Substitutions in a nanobody designed against a bacterial pyrophosphokinase

The target is 2-amino-4-hydroxy-6-hydroxymethyldihydropteridine pyrophosphokinase from Gammaproteobacteria: MTTAYLGIGSNIDAPKHVPAGIQALRDTFDDVAFSPVYQSPAIGLEGDDFLNLVARVETDLPPLDLDAALHAIEDKQGRDRTQPRWSSRTLDIDILLYGDLWLLGPKLEIPRKEILTAAHVLKPLADLSPDLVHPVERKPIKELWAALSREGLQLQPYAL

The starting nanobody, numbered sequentially along its chain, is: QVQLQESGGGLVMTGGSLRLSCAVSGRTSSIYHIAWFRQAPGKEREFVSGMFWSINVDYSADSVKDRFTISRDKTKNTVYLQMNSLKPEDTAVYYCAASTRGFDLDRVDPDDFDYWGQGTQVTVSS

Folding the sequences together gives this model.
């Protein structure tokens, strides 16, 4: 059993896809916990607002098999009879942390760099496990959150 | 070793449904994935639907993902393929297969699977 942290996000029909993703994770993993959900403005050109959260799971799956399972969950949430076949971003689930693993491979980057740079990742992670020590930075997640520049950030709790 | 035996094939009209079964026996603890493949005459075997053995996660080829559902009854060590809205192009021999290792789900290849059943014929008539 290894503790893994998963980043969950959506900016296409997010109020539908995020609850469905949460339920899929509950159906898949016996031991799963979720952070609060946050809403933030779209980054870049345009798009709907993002909903983001973090899950903590216990798993016996190796990192590549865990990633494959998460991809399969994403595919089911992105495939609806009425939706365009190539609709991306309906649900993204990424491995943020996998125990103390430091892996820079072609398919996986663990820890994810967004932990250190993206408030929509770091805030929900800090809510869920503030005392967790980042395996590369060697600092508690709560300290990383306290240090993150917040000028211009709009991150609001969202009720599902 | 792992042993797989398919059943439930037959003749069905276009738009109909069938449920295939795969009885799984032997060293089932060595299984990572179980999947259905199919082979039409003169064609290569192609992936249909698969699932992880240890967790309740499944995946399917784009051509069938809205019509076919793979599932497992853990109490009977039996895997099912529910096929709905069948089309003549679904006519094939359907094989159950088991893998003992992980692989890339973007490209599910018969060579990733170590154990195979003997197949069951599905024929969809116009």
């Amino acid at each position: 059993m290894t503790t893994a942290y998963l980043g969950i996000g959506s900016n296409i029909d997010a109020p539908k896809h995020v609850p469905a993703g949460i339920q899929a994770l509950r159906d898949t993993f016996d031991d799963v916990a979720f952070s609060p959900v946050y809403q933030s403005p779209a980054i870049g050109l345009e798009g709907d607002d993002f909903l983001n959260l973090v899950a903590r799971v216990e798993t016996d799956l190796p990192p590549l098999d865990l990633d494959a399972a998460l991809h399969a969950i994403e595919d089911k949430q992105g495939r609806d009879r009425t939706q365009p076949r190539w609709s991306s971003r309906t649900l993204d689930i990424d491995i943020l942390l996998y125990g103390d693993l430091w892996l820079l491979g072609p398919k996986l980057e663990i820890p994810r760099k967004e932990i250190l740079t993206a408030a929509h990742v770091l805030k929900p992670l800090a809510d869920l496990s503030p005392d967790l020590v980042h395996p590369v930075e060697r600092k508690p997640i709560k300290e990383l959150w306290a240090a993150l520049s917040r000028e211009g950030l709009q991150l609001q709790p969202y009720a599902l | 070793q792992v042993q797989l035996q398919e059943s439930g094939g037959g003749l069905v009209m276009t738009g109909g449904s069938l449920r295939l079964s795969c009885a799984v026996s032997g060293r089932t603890s060595s299984i990572y994935h179980i999947a259905w493949f199919r082979q039409a005459p003169g064609k290569e075997r192609e992936f249909v639907s698969g699932m992880f053995w240890s967790i309740n996660v499944d995946y399917s080829a784009d051509s069938v993902k809205d019509r076919f559902t793979i599932s497992r009854d853990k109490t009977k060590n039996t895997v099912y393929l529910q096929m709905n809205s069948l089309k003549p192009e679904d006519t094939a021999v359907y094989y159950c297969a088991a893998s003992t290792r992980g692989f890339d789900l973007d490209r599910v290849d018969p060579d990733d699977f170590d154990y195979w059943g003997q197949g069951t014929q599905v024929t969809v008539s116009s």

All structures and changes in binding described here are computed predictions, and none has been measured.

The first step makes two substitutions in the nanobody, Tyr32Trp in CDR1 and Asp58Ser in CDR2, and the variant ranks worse than the starting design. At the start, Tyr32 rests against the target's Asp65, and Asp58 forms a salt bridge with the target's Lys76. Tryptophan needs more room than tyrosine, and serine has no charge to offer a lysine. The variant cannot be placed on the target with confidence, and either change could be responsible.

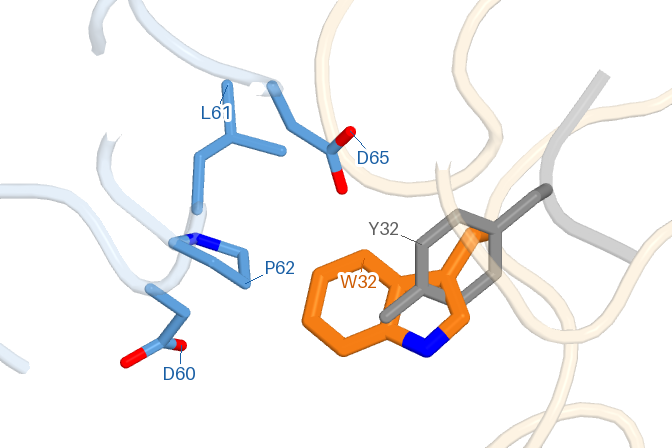
Tyr32Trp near the target's Leu61, Pro62 and Asp65, with the old side chain in gray, the new one in orange and target residues in blue. Throughout, dashed lines are the polar contacts of just the one model drawn; a bond that most other predictions lack is treated as absent in the text.

The second step tries Asp58Thr alone, and predicted affinity decreases. Threonine is polar and close to aspartate in size, but it is neutral and cannot keep the salt bridge to the target's Lys76. No reliable binding arrangement emerges, which suggests that this charge pair helps hold the nanobody in position.

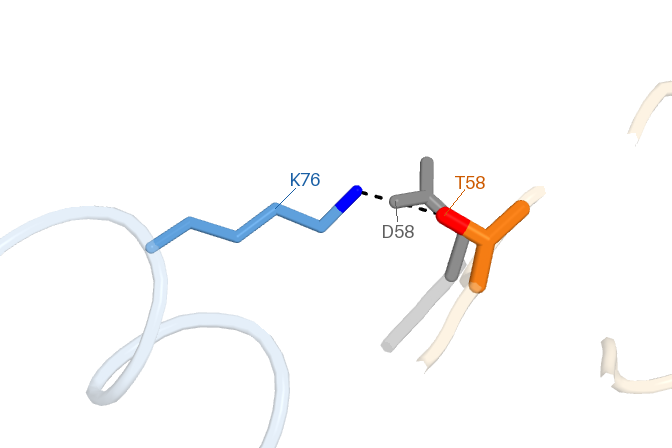
Asp58Thr beside the target's Lys76.

Step three combines Ile55Arg and Val57Ile, both in CDR2, and is disfavored by the calculation. In the starting design, Ile55 lies against the target's Thr28, while Val57 meets its Thr28, Ala69 and Ile73. The pair puts a long, charged side chain and some extra bulk onto a largely nonpolar patch. Either could be a poor fit, and the modelled position of the nanobody becomes uncertain.

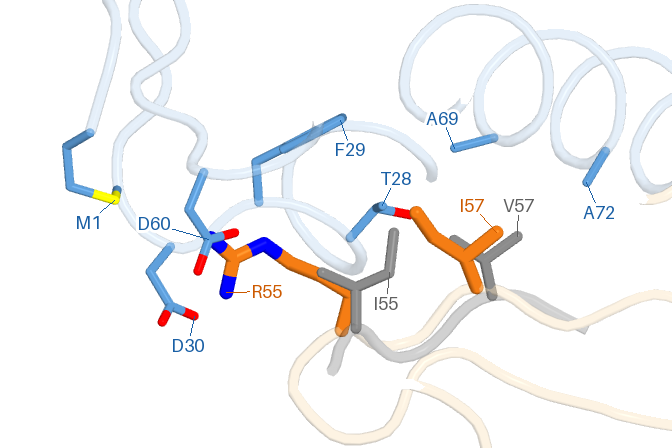
Ile55Arg and Val57Ile among target residues including Thr28, Phe29, Asp30 and Ala69.

In step four, Val57Ile is made by itself and ranks worse. Isoleucine keeps valine's branched, hydrophobic character and adds only one carbon, yet the complex is no longer modelled with confidence. The space beside the target's Thr28, Ala69 and Ile73 may already be filled by valine. Since this substitution is unfavorable alone, the previous step says little about arginine at position 55.

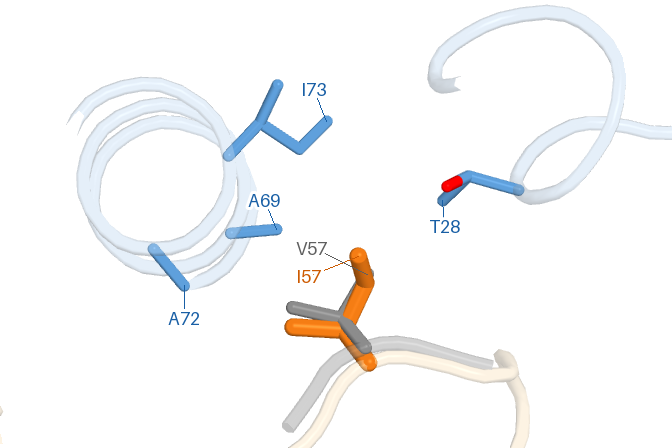
Val57Ile with the target's Thr28, Ala69, Ala72 and Ile73.

Step five pairs Ile55Thr with Asp58Gln, and predicted affinity is lower. Threonine offers less nonpolar surface to the target's Thr28 than isoleucine does. Glutamine can form hydrogen bonds but cannot replace the charge pairing with the target's Lys76. The variant has no dependable placement, which fits the result for Asp58Thr, although the two effects cannot be separated here.

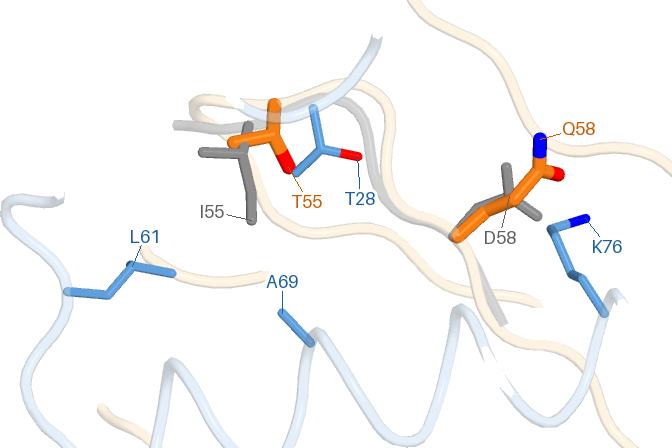
Ile55Thr and Asp58Gln with the target's Thr28, Leu61, Ala69 and Lys76, the variant being laid onto the earlier design's pose.

Phe52Tyr, the CDR2 substitution in step six, is predicted to be harmful. The Phe52 ring lies on the target's Ala68 and Ala69, whose small side chains let it come close to their helix. Tyrosine adds a hydroxyl group that needs both space and a hydrogen-bonding partner, and this spot may provide neither. The calculation does not settle on a trustworthy complex.

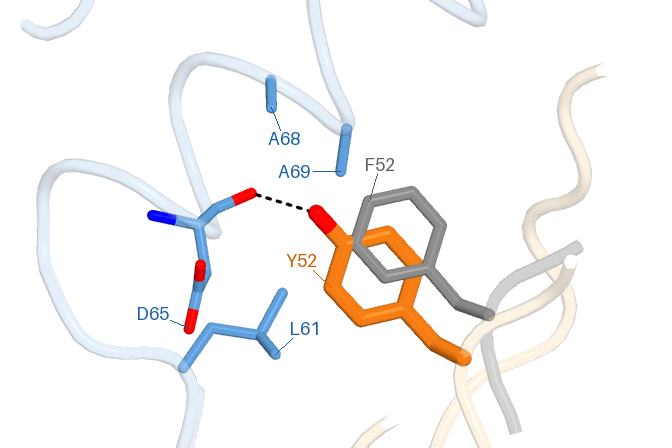
Phe52Tyr with the target's Leu61, Asp65, Ala68 and Ala69.

Step seven makes Val57Ala together with Asp104Gly in CDR3, and the result ranks worse. Alanine has less reach toward the target's Thr28, Ala69 and Ile73. Glycine removes the salt bridge between Asp104 and the target's Lys107, and may also loosen the CDR3 backbone. With the binding arrangement in doubt, it is unclear which loss matters more. The starting sequence is still the best design so far.

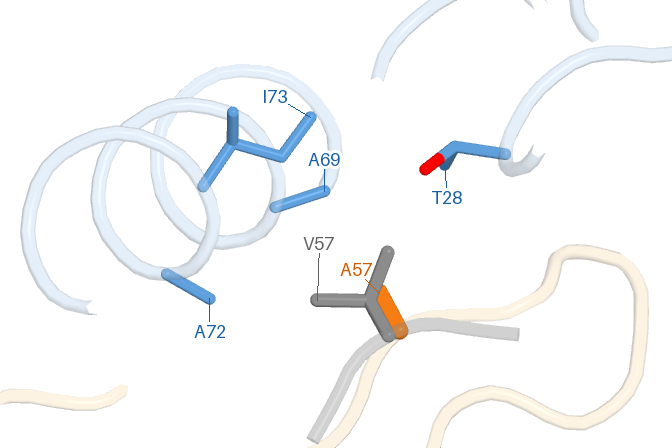
Val57Ala with the target's Thr28, Ala69, Ala72 and Ile73.

Step eight brings in Tyr32Arg and, in CDR3, Phe103Ile, and predicted affinity increases greatly. Where Tyr32 only leaned on the target's Asp65, Arg32 forms a salt bridge with it, and the nanobody's Phe52 now reaches that aspartate too. Phe103 had no lasting contact with the target, and Ile103 just grazes its Ala68. The new charge pair is an appealing explanation, but this step cannot divide the credit between the substitutions. Both are carried forward in the new best design so far.

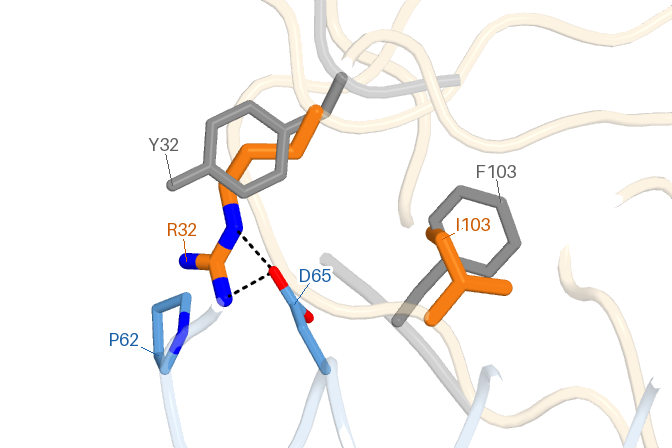
Tyr32Arg and Phe103Ile, shown with the target's Pro62 and Asp65.

In step nine, Phe52Trp and Asp104Gly together rank far worse than that design. Phe52 now spans the target's Asp65, Ala68 and Ala69, and tryptophan's larger ring system may not fit the same space. Asp104 has only a marginal contact with the target's Lys107 in this background, but glycine could still alter the shape of the loop. No convincing complex is predicted, and neither substitution can be singled out.

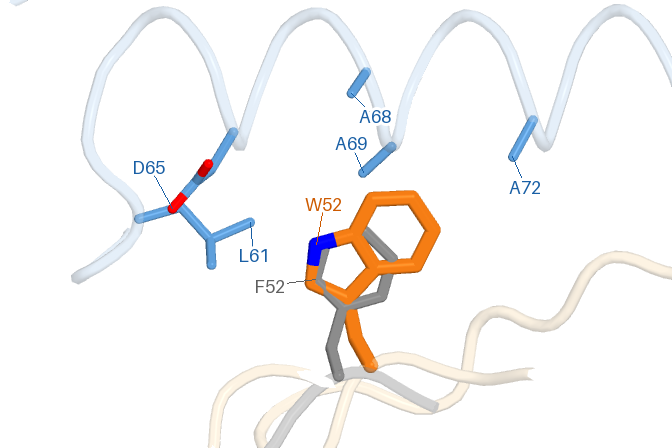
Phe52Trp with the target's Leu61, Asp65, Ala68, Ala69 and Ala72.

Step ten tests Arg32Val, and predicted affinity decreases sharply. Valine is short and uncharged, and it keeps no consistent contact with the target. The salt bridge to the target's Asp65 disappears, as does the contact between Phe52 and that residue. Because Ile103 is still present, this step shows that the side chain at position 32 matters in its own right, probably through arginine's reach and charge. It leaves open whether Ile103 also helps.

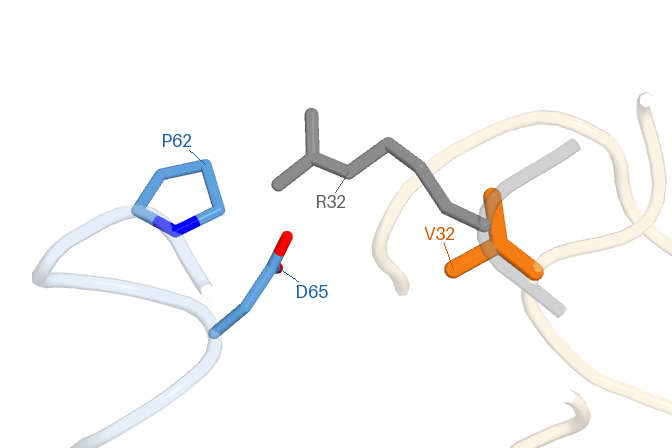
Arg32Val near the target's Pro62 and Asp65.

Arg101Gly, made in CDR3 in step eleven, is predicted to be harmless, ranking about level with the best design so far. Neither the arginine nor the glycine holds a contact with the target. The contrast with position 32 suggests that an arginine is valuable here when it has an acidic partner within reach, and less so for the charge it adds overall. With no gain, the substitution is not kept.

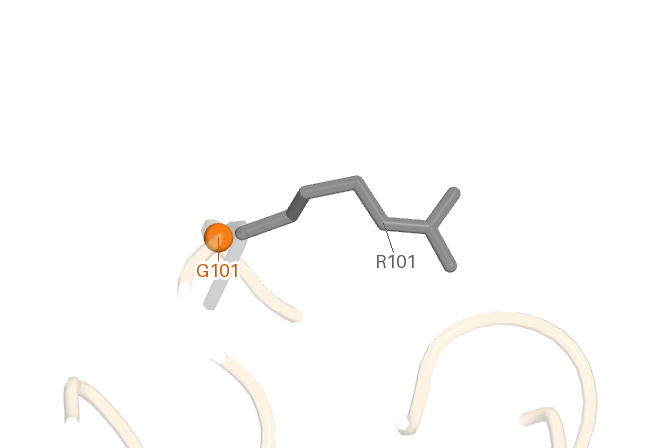
Arg101Gly, with no target residue close enough to be drawn.

Step twelve introduces Val57Tyr and Ile103Tyr, a combination strongly disfavored by the calculation. In the best design so far, Val57 sits against the target's Thr28, and Ile103 only brushes its Ala68. Both become large aromatic residues, and the nanobody loses its well-defined placement. Crowding at position 57 would agree with the Val57Ile result, but the tyrosine at position 103 may contribute as well.

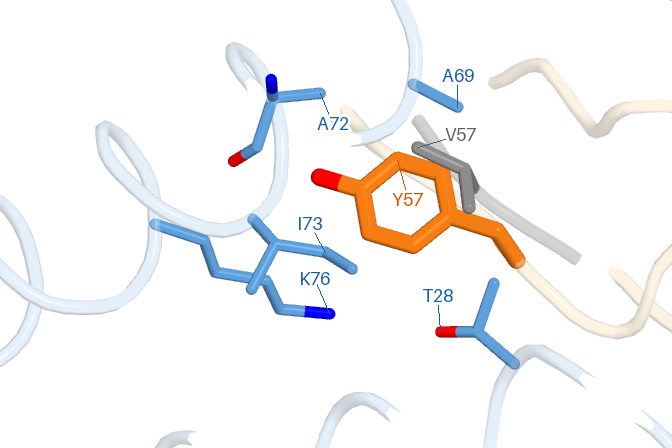
Val57Tyr with the target's Thr28, Ala69, Ala72, Ile73 and Lys76.

With Asp58Leu and Asp104Glu in step thirteen, predicted affinity is much lower. Leucine gives up the salt bridge to the target's Lys76 and makes only a glancing contact with its Ala72. Meanwhile the longer Glu104 forms a salt bridge with the target's Lys107, which Asp104 was hardly reaching. One charge pair is thus exchanged for another at a large predicted cost. This suggests that the link to Lys76 is the more valuable, though Asp104Glu is not tested alone.

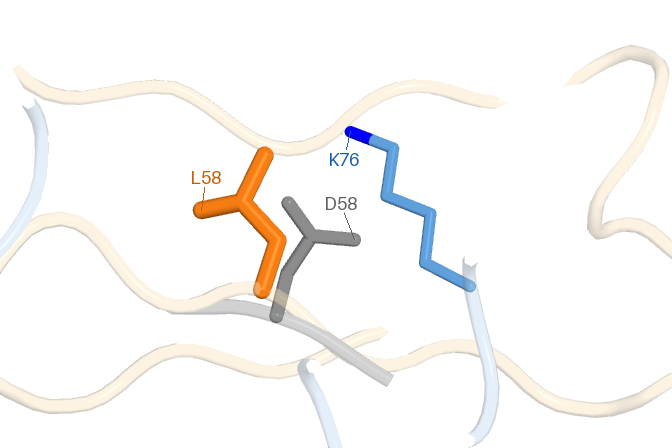
Asp58Leu beside the target's Lys76.

Step fourteen makes Ile55Leu in CDR2 and Leu105Arg in CDR3, and the variant ranks far worse. Ile55 contacts the target's Thr28 and Leu61, and Leu105 rests on its Ala68. Leucine at position 55 keeps the hydrophobic character but changes the branching, while arginine at position 105 brings a charge to a nonpolar contact. The second is the more drastic change chemically, but the complex is too uncertain to show which does the damage.

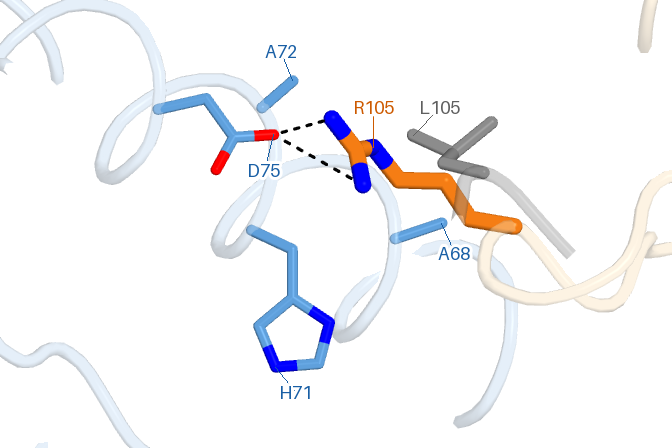
Leu105Arg with the target's Ala68, His71, Ala72 and Asp75.

Step fifteen tries Phe52Val, which is predicted to be very harmful. Valine is hydrophobic but probably too small to cover the target's Asp65, Ala68 and Ala69 as the ring does, and no reliable placement is found. Taken with Phe52Tyr, this suggests that the site needs phenylalanine's flat shape as well as its lack of polar groups.

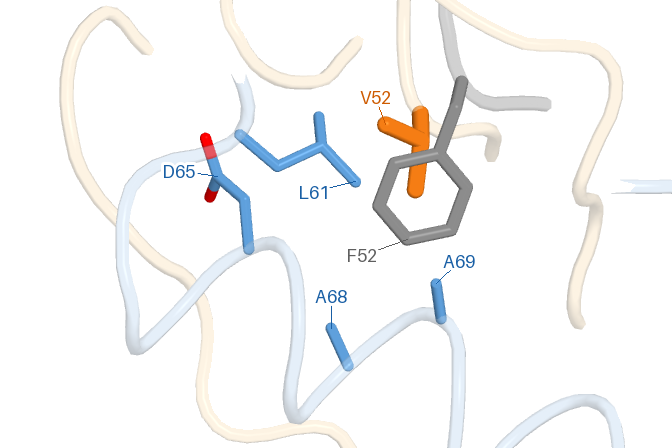
Phe52Val with the target's Leu61, Asp65, Ala68 and Ala69.

In step sixteen, His33Phe in CDR1 is favored by the calculation. His33 made only light contact with the target's Asp65, and Phe33 makes no persistent contact at all, so its own contacts do not explain the gain. Elsewhere, the nanobody's Tyr59 comes to lie against the target's Ala72 and Asp75. Its framework residue Asp62 also ends up near Asp75, a potentially repulsive pairing. Phenylalanine may act indirectly, by adjusting how the loops sit. It is kept, and this variant becomes the best design so far.

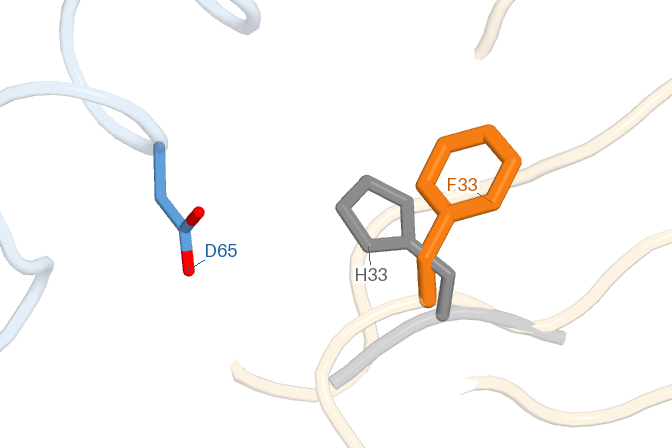
His33Phe near the target's Asp65.

Step seventeen combines Arg32Tyr with Asp58Thr, and predicted affinity decreases steeply. The substitutions remove the charges that pair with the target's Asp65 and Lys76, and the nanobody can no longer be positioned with confidence. Their shares of the loss are unknown, but the result agrees with the earlier single substitutions at both positions.

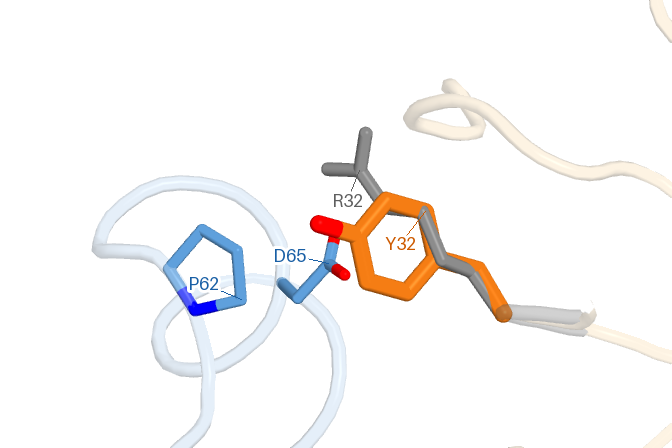
Arg32Tyr near the target's Pro62 and Asp65, the variant being laid onto the earlier design's pose.

The best design overall comes from step sixteen and carries Tyr32Arg, His33Phe and Phe103Ile. It ranks far better than the starting design, and its interface is predicted with moderate confidence.

Its sequence is: QVQLQESGGGLVMTGGSLRLSCAVSGRTSSIRFIAWFRQAPGKEREFVSGMFWSINVDYSADSVKDRFTISRDKTKNTVYLQMNSLKPEDTAVYYCAASTRGIDLDRVDPDDFDYWGQGTQVTVSS

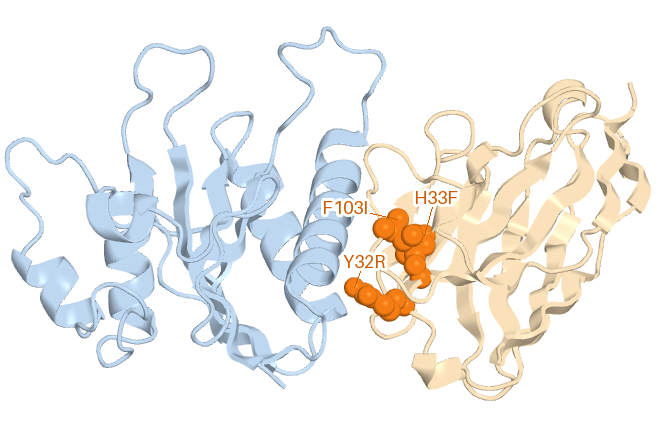
The whole final complex, with the target in pale blue, the nanobody in pale orange and the side chains that differ from the start as orange spheres.

For this target, the predictions favor a binder that covers the helical surface around Ala68, Ala69 and Ala72 with well-fitted nonpolar side chains and pairs with the charges on either side. The clearest electrostatic preferences are arginine at nanobody position 32, facing the target's Asp65, and aspartate at position 58, facing its Lys76. The nanobody's Asp104 also pairs with the target's Lys107 in the final model, but its importance is less certain.

Among the nonpolar contacts, the predictions favor phenylalanine at position 52, over the target's Ala68 and Ala69, and valine at position 57, against its Thr28 and Ala69. Ile55 meets the target's Thr28, Phe29 and Leu61, Tyr59 its Ala72 and Asp75, and Leu105 its Ala68 and Ala72. These are reasonable to keep, although none is tested by a single substitution. Phenylalanine is preferred to histidine at position 33 despite lacking a steady target contact, while Arg101 appears dispensable. The calculation argues against removing the charge at position 32 or 58, shrinking or adding a hydroxyl to the ring at position 52, and enlarging the side chain at position 57, even by one carbon.